A nanobody against a RelE/StbE family toxin

The target is the type II toxin-antitoxin system mRNA interferase toxin, RelE/StbE family, from Candidatus Uhrbacteria.

Target sequence: MDIVYQPMFLRRLKALTPTVQATVIAKVLLFADLKNHQTLGVHKLHGRLKDRYGFSVTPSIRIVFCYTTTKPREAHLLTVGPHDVYDT

Starting nanobody, numbered sequentially along the chain: QVQLVESGGGLAQAGGSLRLSCAASGRFSSISITAWFRQPPGKEREFVAAGRWSNGSTYYADSVKGRFTISRDNAKNTVYLQMNSLKPEDTAVYYCAAEGSRDDYPGVVKAYWGQGTQVTVSS

This is the structural model for those sequences.
């Protein structure tokens, strides 16, 4: 599956500690293969984040993404960070 | 289409060394991230090391820090994993992974995976 990094995702990634950045990189590599989505815990978000999806990188760090309507589908990585990333 | 081929696996004694290679070939505009993963017997695939080549950053799992080194030879389009002070718990299938931009769609990246190479460390 093709991935597009959004500017906010990259800015927030750069602000994480090196250890957390490594974990994010590893999880994104796994995420690019759809077969890993259940193991990663990919799930649909609700409320003001409807039509968006998320999964945990660490117990405290989350990724938020969306799918495109294109075929084949792309995933746009929107943001990464602490639990409050779901609030923005 | 990008292809990743791992080599350098095999049998080692505890305390020994091995060097894994991951050669990339095919059509791509650039590879920005390369990583090594491993799958121990009966366990899930786990992260080992990564390099972000745009800024030269390297990253390691705690279990391999100080023993393993990831590096890149840009001229050969090859990434290495130098594994020193090997332990029996390093026994696994090692996978190379890469993230790269496509020539025909430069704002988009794709992940590529090798087929894996077996590393066995005897006590």

All structures and binding effects here are computed, not measured, and may be mistaken.

Relative to the parent sequence, meaning the best design so far, aspartate in place of Tyr59 and serine in place of Tyr105 are predicted to weaken the association. In the binder's CDR2, Tyr59 lies against the target's helical residues Pro18, Ala22 and Ile25 and hydrogen-bonds to its Gln21, whereas the short aspartate reaches only Ala22. In CDR3, serine gives up Tyr105's hydrogen bond to target Glu74, and framework Phe47 also loses touch with target Ala22. Either change could be responsible, and neither is kept.

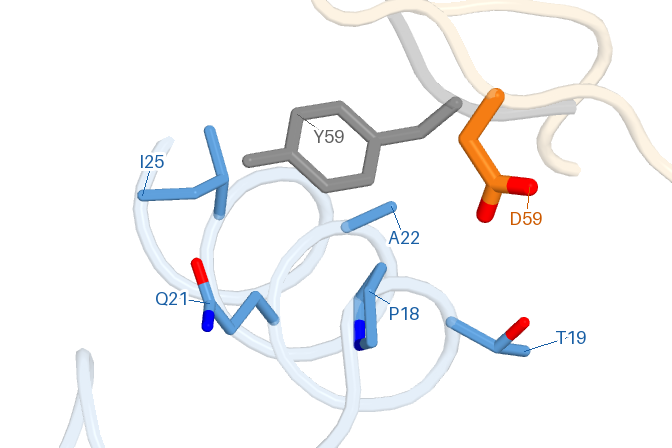
Aspartate (orange) in place of Tyr59 (gray), with target Pro18, Thr19, Gln21, Ala22 and Ile25 in blue. The close-ups each come from a single predicted structure, whose polar contacts are dashed; the description keeps to bonds found in a majority of the models.

Tryptophan in place of Arg52, tyrosine in place of Glu99 and asparagine in place of Arg102 push predicted binding sharply downward. The mutant cannot be placed reliably on the target, so its contacts are unknown. In the parent, Glu99 rests on target Tyr5 and hydrogen-bonds to it, while the two arginines make little or no contact. The added aromatic rings may be hard to accommodate, but that is conjecture.

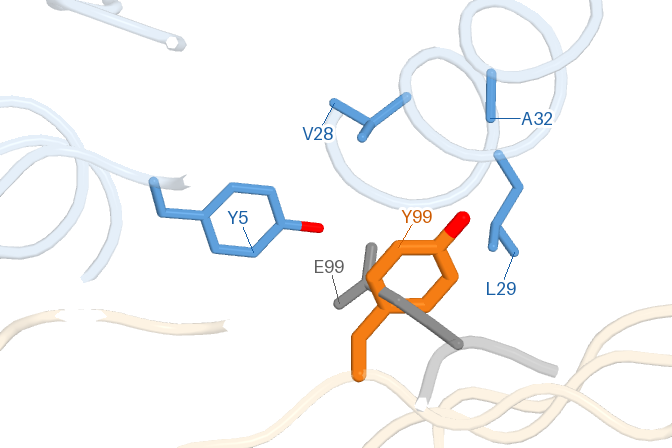
Tyrosine in place of Glu99, with target Tyr5, Val28, Leu29 and Ala32.

The binder bearing asparagine in place of Tyr59 and leucine in place of Gly107 is expected to hold the target less well than the parent sequence. Asparagine, like aspartate, retains only the contact with target Ala22. Leu107 gains a main-chain hydrogen bond to target Tyr5, and binder Ala111 takes over from Ala97 against target Leu29. These gains apparently fail to repay the loss of a broad ring across the helix.

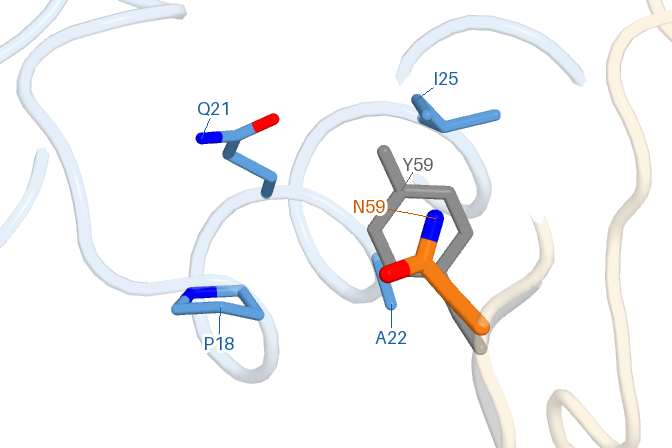
Asparagine in place of Tyr59, with target Pro18, Gln21, Ala22 and Ile25.

When arginine in place of Lys110 is set against the parent sequence, the predicted advantage goes to the mutant. The CDR3 lysine only grazes target Met1 and Asp2, but arginine forms a salt bridge with Asp2. Both side chains are positive, so the gain probably comes from arginine's reach and its flat guanidinium group, which pairs well with a carboxylate. Binder Ala97 loses its contact with target Leu29 without cancelling the benefit. Arg110 is carried forward.

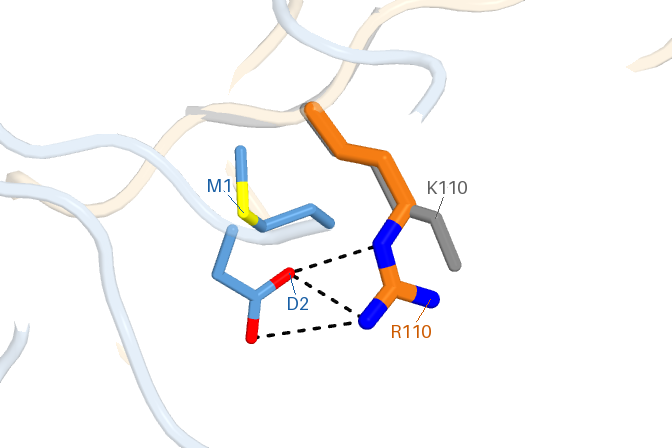
Arginine in place of Lys110, with target Met1 and Asp2.

Relative to this new parent, methionine in place of Arg52, arginine in place of Gly107 and tyrosine in place of Val108 greatly weaken the modelled association. Met52 settles against target Ile25, which the arginine only brushed, and Arg107 merely skims target Val4, Tyr5 and Pro7. Tyr108 keeps valine's contact with target Val4 but exchanges Asp2 for Glu74. Extra bulk beside the target's first strand may be the trouble, although the contacts do not account for so large a loss.

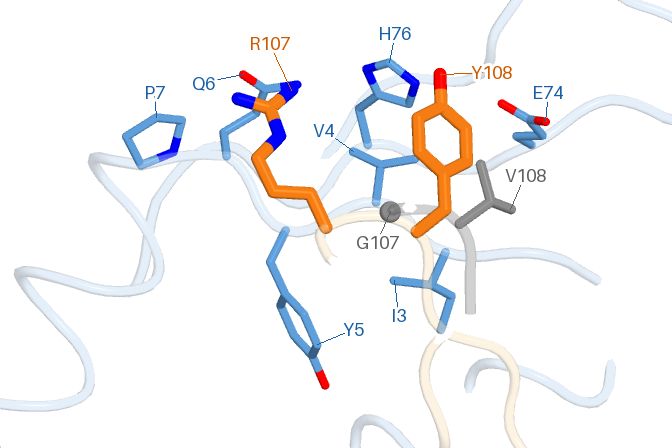
Tyrosine in place of Val108 and arginine in place of Gly107, with target Ile3 through Pro7, Glu74 and His76.

Valine in place of Ala98, methionine in place of Glu99 and glutamate in place of Gly107 move computed binding downward. Binder positions 98 and 107 remain at the margin of the interface. Met99 leans on target Leu29 but gives up both the packing and the hydrogen bond with target Tyr5, which suggests that a polar tip is useful here. Closer contact between binder Arg52 and target Ile25 does not rescue the mutant.

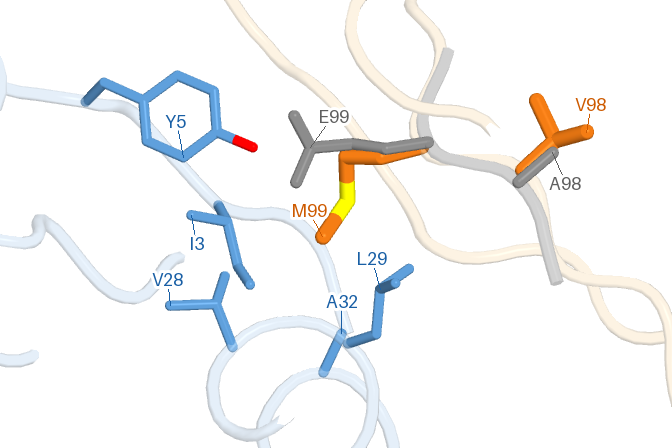
Methionine in place of Glu99 and valine in place of Ala98, with target Ile3, Tyr5, Val28, Leu29 and Ala32.

The binder bearing methionine in place of Ile33, leucine in place of Tyr59 and methionine in place of Val109 is predicted to bind far less well than the parent sequence. Val109 pairs its backbone with that of target Ile3 and nestles against Ile3 and Tyr5, whereas Met109 keeps only Tyr5. Leu59 loses target Ile25, while Met33 in CDR1 adds target Ala22. The binder shifts, and target Asp2 loses a salt bridge with binder Arg102 and its contact with binder Val108. The long methionine at 109 may disturb the strand pairing.

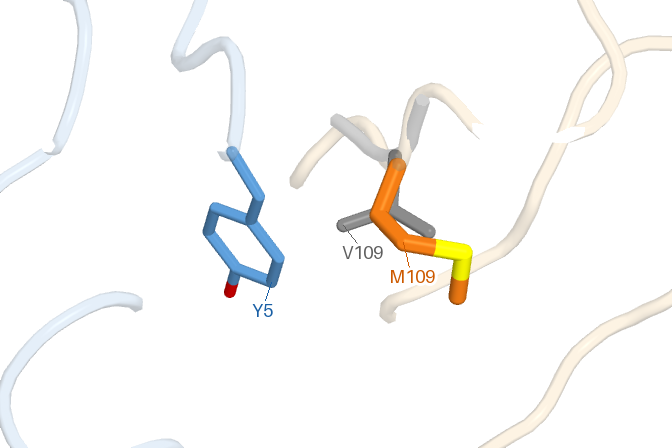
Methionine in place of Val109, with target Tyr5 and the parent overlaid on the mutant's pose.

Between the parent sequence and a mutant with leucine in place of Val108 and histidine in place of Arg110, the predicted advantage lies heavily with the parent. Leucine touches target Asp2 and Val4, just as valine does. Histidine rests against Asp2 and hydrogen-bonds to it, but is shorter than arginine and mostly uncharged. The missing salt bridge is the likelier cause, though leucine's different shape may contribute.

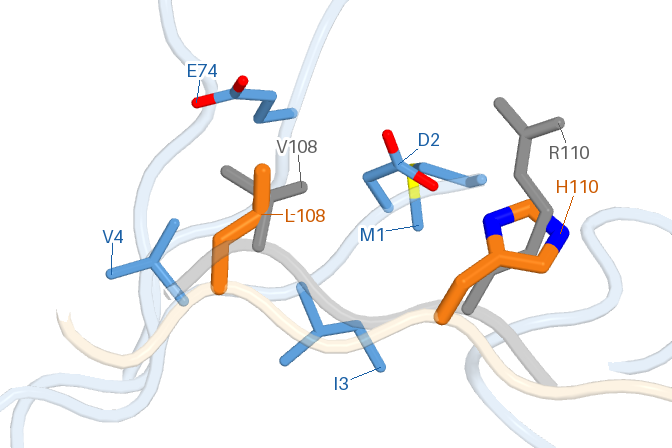
Leucine in place of Val108 and histidine in place of Arg110, with target Met1 through Val4 and Glu74.

Relative to the parent sequence, tyrosine in place of Arg52 and threonine in place of Tyr59 greatly weaken the predicted association. Binder position 52 makes only glancing contact either way. Tyr59 covers target Ala22 and Ile25 in this parent, and threonine reaches Ala22 alone. Leaving the hydrophobic Ile25 less covered is a plausible cost, but the effects of the two changes cannot be separated.

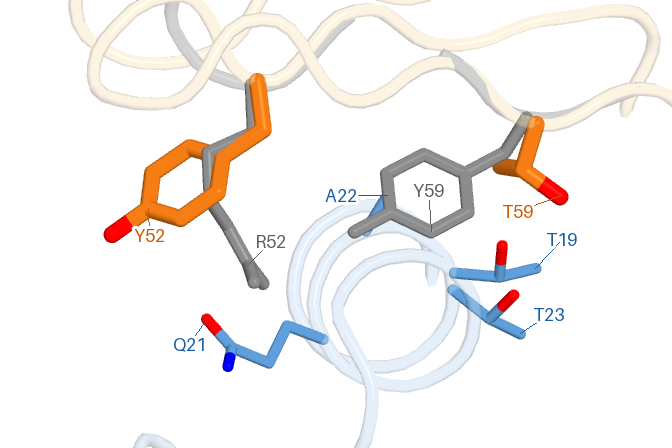
Threonine in place of Tyr59 and tyrosine in place of Arg52, with target Thr19, Gln21, Ala22 and Thr23 and the parent overlaid on the mutant's pose.

Tyrosine in place of Arg52, now with glycine in place of Val109, drives expected binding steeply downward. No dependable arrangement of the complex emerges. Glycine removes the side chain that meets target Ile3 and Tyr5, and its flexibility may loosen the backbone pairing. Tyr52 is shared with the previous mutant, however, and may be harmful itself.

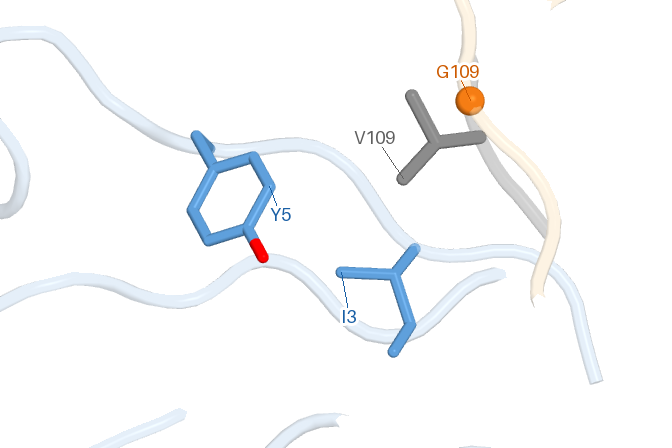
Glycine in place of Val109, with target Ile3 and Tyr5 and the mutant overlaid on the parent's pose.

The binder bearing glutamine in place of Glu99, threonine in place of Val109 and valine in place of Ala111 is predicted to hold the target better than the parent sequence. Gln99 preserves the hydrogen bond and packing with target Tyr5 and adds Leu29. Thr109, branched like valine, keeps the main-chain pairing with target Ile3 and trades packing on that residue for a further hydrogen bond to its backbone. Val111 sits against target Leu29 and Ala32, which alanine scarcely reaches, and binder Val108 picks up target Glu74. Any of these modest changes could be helping, and all three are carried forward.

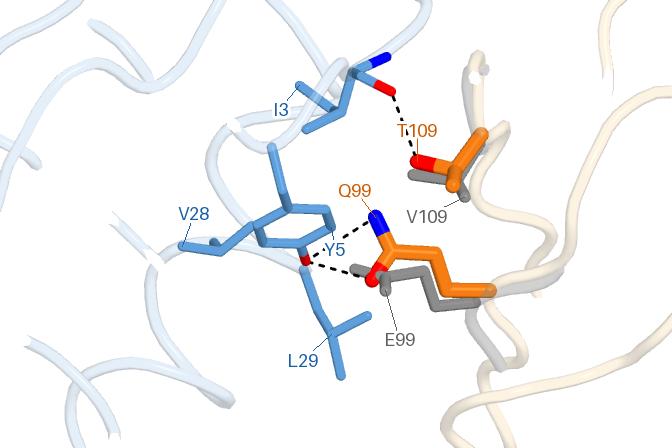
Threonine in place of Val109 and glutamine in place of Glu99, with target Ile3, Tyr5, Val28 and Leu29.

With isoleucine in place of Ser32 and asparagine in place of Tyr105 set against the updated parent, the computed advantage goes to the mutant. Neither position has a lasting contact before or after, as Tyr105 no longer bonds to target Glu74 in this parent. The contacts do not explain the gain. Both changes join the parent sequence.

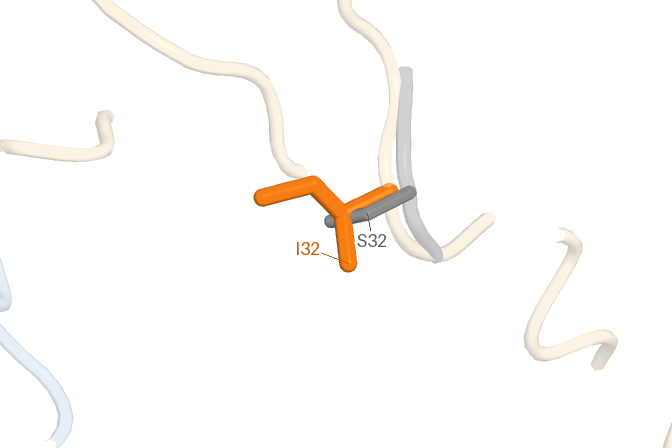
Isoleucine in place of Ser32, with no target residue near enough to draw.

Relative to that parent, alanine in place of Gly100 leaves the predicted association about the same. This CDR3 position does not engage the target with or without the methyl group, and glycine stays.

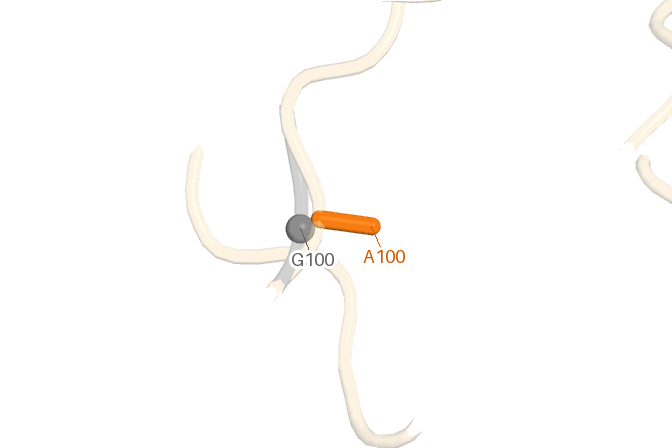
Alanine in place of Gly100, with no target residue close enough to show.

Leucine in place of Thr58 moves modelled binding neither up nor down to any clear degree. Although it adjoins Tyr59 in CDR2, position 58 makes no sustained contact as either residue, so the added hydrophobic surface presumably finds no partner. Threonine is retained.

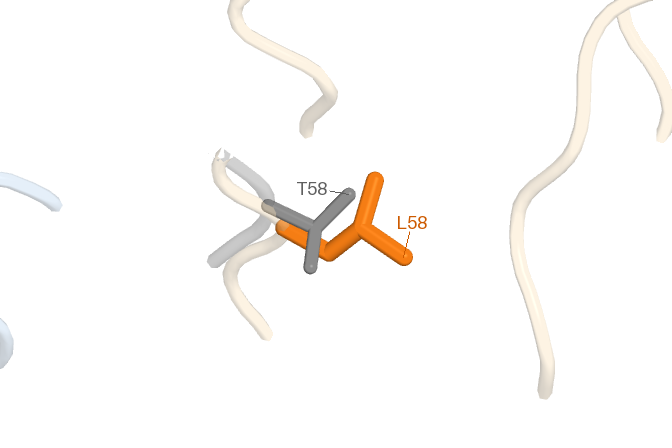
Leucine in place of Thr58, with no target residue within drawing range.

The binder bearing aspartate in place of Asn55 is expected to bind about as well as the parent sequence. The change adds a negative charge to CDR2 with little difference in shape, at a position that stays out of steady contact with the target. It is not adopted.

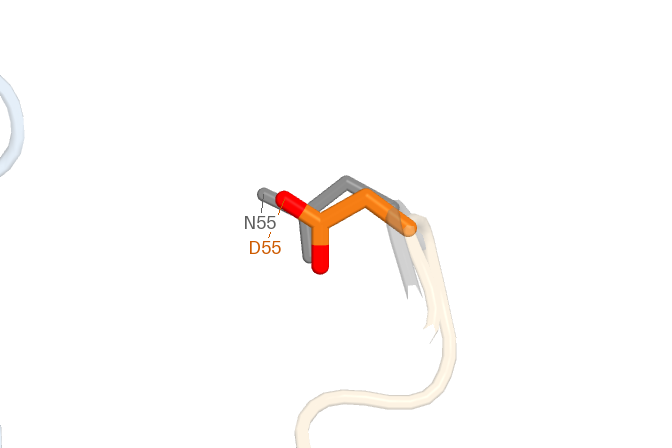
Aspartate in place of Asn55, with no target residue near enough to appear.

When phenylalanine in place of Tyr59, alanine in place of Val108 and asparagine in place of Arg110 are weighed against the parent sequence, the prediction strongly favors the parent. Phenylalanine still covers target Ala22 and Ile25 but lacks the hydroxyl and loses the hydrogen bond to Gln21. Where valine meets target Asp2, Val4 and Glu74, alanine only brushes Ile3 and Val4. Asparagine reduces the salt bridge with target Asp2 to a hydrogen bond. The penalty may be shared among these losses.

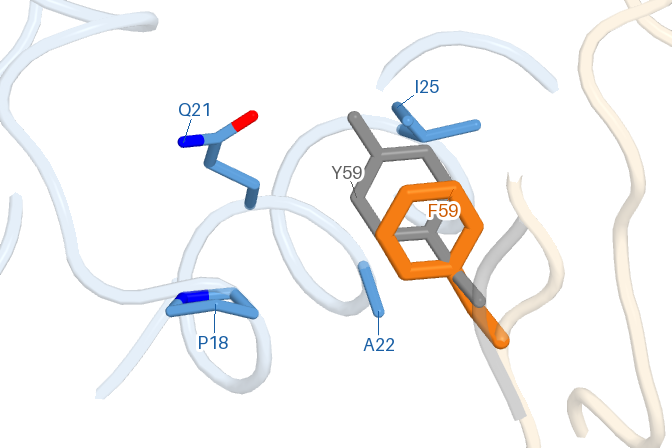
Phenylalanine in place of Tyr59, with target Pro18, Gln21, Ala22 and Ile25.

The best design overall carries Ile32, Gln99, Asn105, Thr109, Arg110 and Val111. It is predicted to bind far better than the starting nanobody, through a confidently modelled interface.

Final sequence: QVQLVESGGGLAQAGGSLRLSCAASGRFSSIIITAWFRQPPGKEREFVAAGRWSNGSTYYADSVKGRFTISRDNAKNTVYLQMNSLKPEDTAVYYCAAQGSRDDNPGVTRVYWGQGTQVTVSS

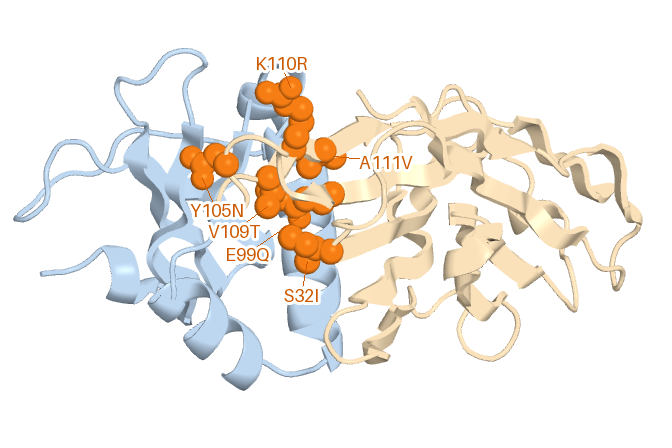
The final complex, with the target pale blue, the binder pale orange and the side chains that differ from the start as orange spheres.

The predictions favor a binder whose CDR3 runs along the target's first strand. Position 109 pairs with the backbone of target Ile3 and suits a small branched residue, threonine or valine. Valine at 108 covers target Asp2, Val4 and Glu74. Target Asp2 takes salt bridges from binder Arg102 and Arg110, and arginine at 110 is the only gain traced to a single change. Position 99 suits glutamine or glutamate, which can both lie against target Tyr5 and hydrogen-bond to it.

Along the target's helix, the predictions favor hydrophobic cover. Binder Tyr59 spans target Ala22 and Ile25 and bonds to Gln21, and binder Ile33 also meets Ile25. Framework Phe37, Phe47 and Trp113, never varied here, together cover target Ala26, Leu29 and Leu30, while binder Val111 reaches target Leu29 and Ala32.

The changes to avoid, on the evidence of mutants that each carry several, are replacing Tyr59, putting methionine or tyrosine at 99, resizing 108, putting glycine or methionine at 109, and removing the charge at 110. Replacements of Arg52 and Gly107 also appear only in mutants with weaker predicted binding. The single changes at 55, 58 and 100, which lack steady contact with the target, make little predicted difference.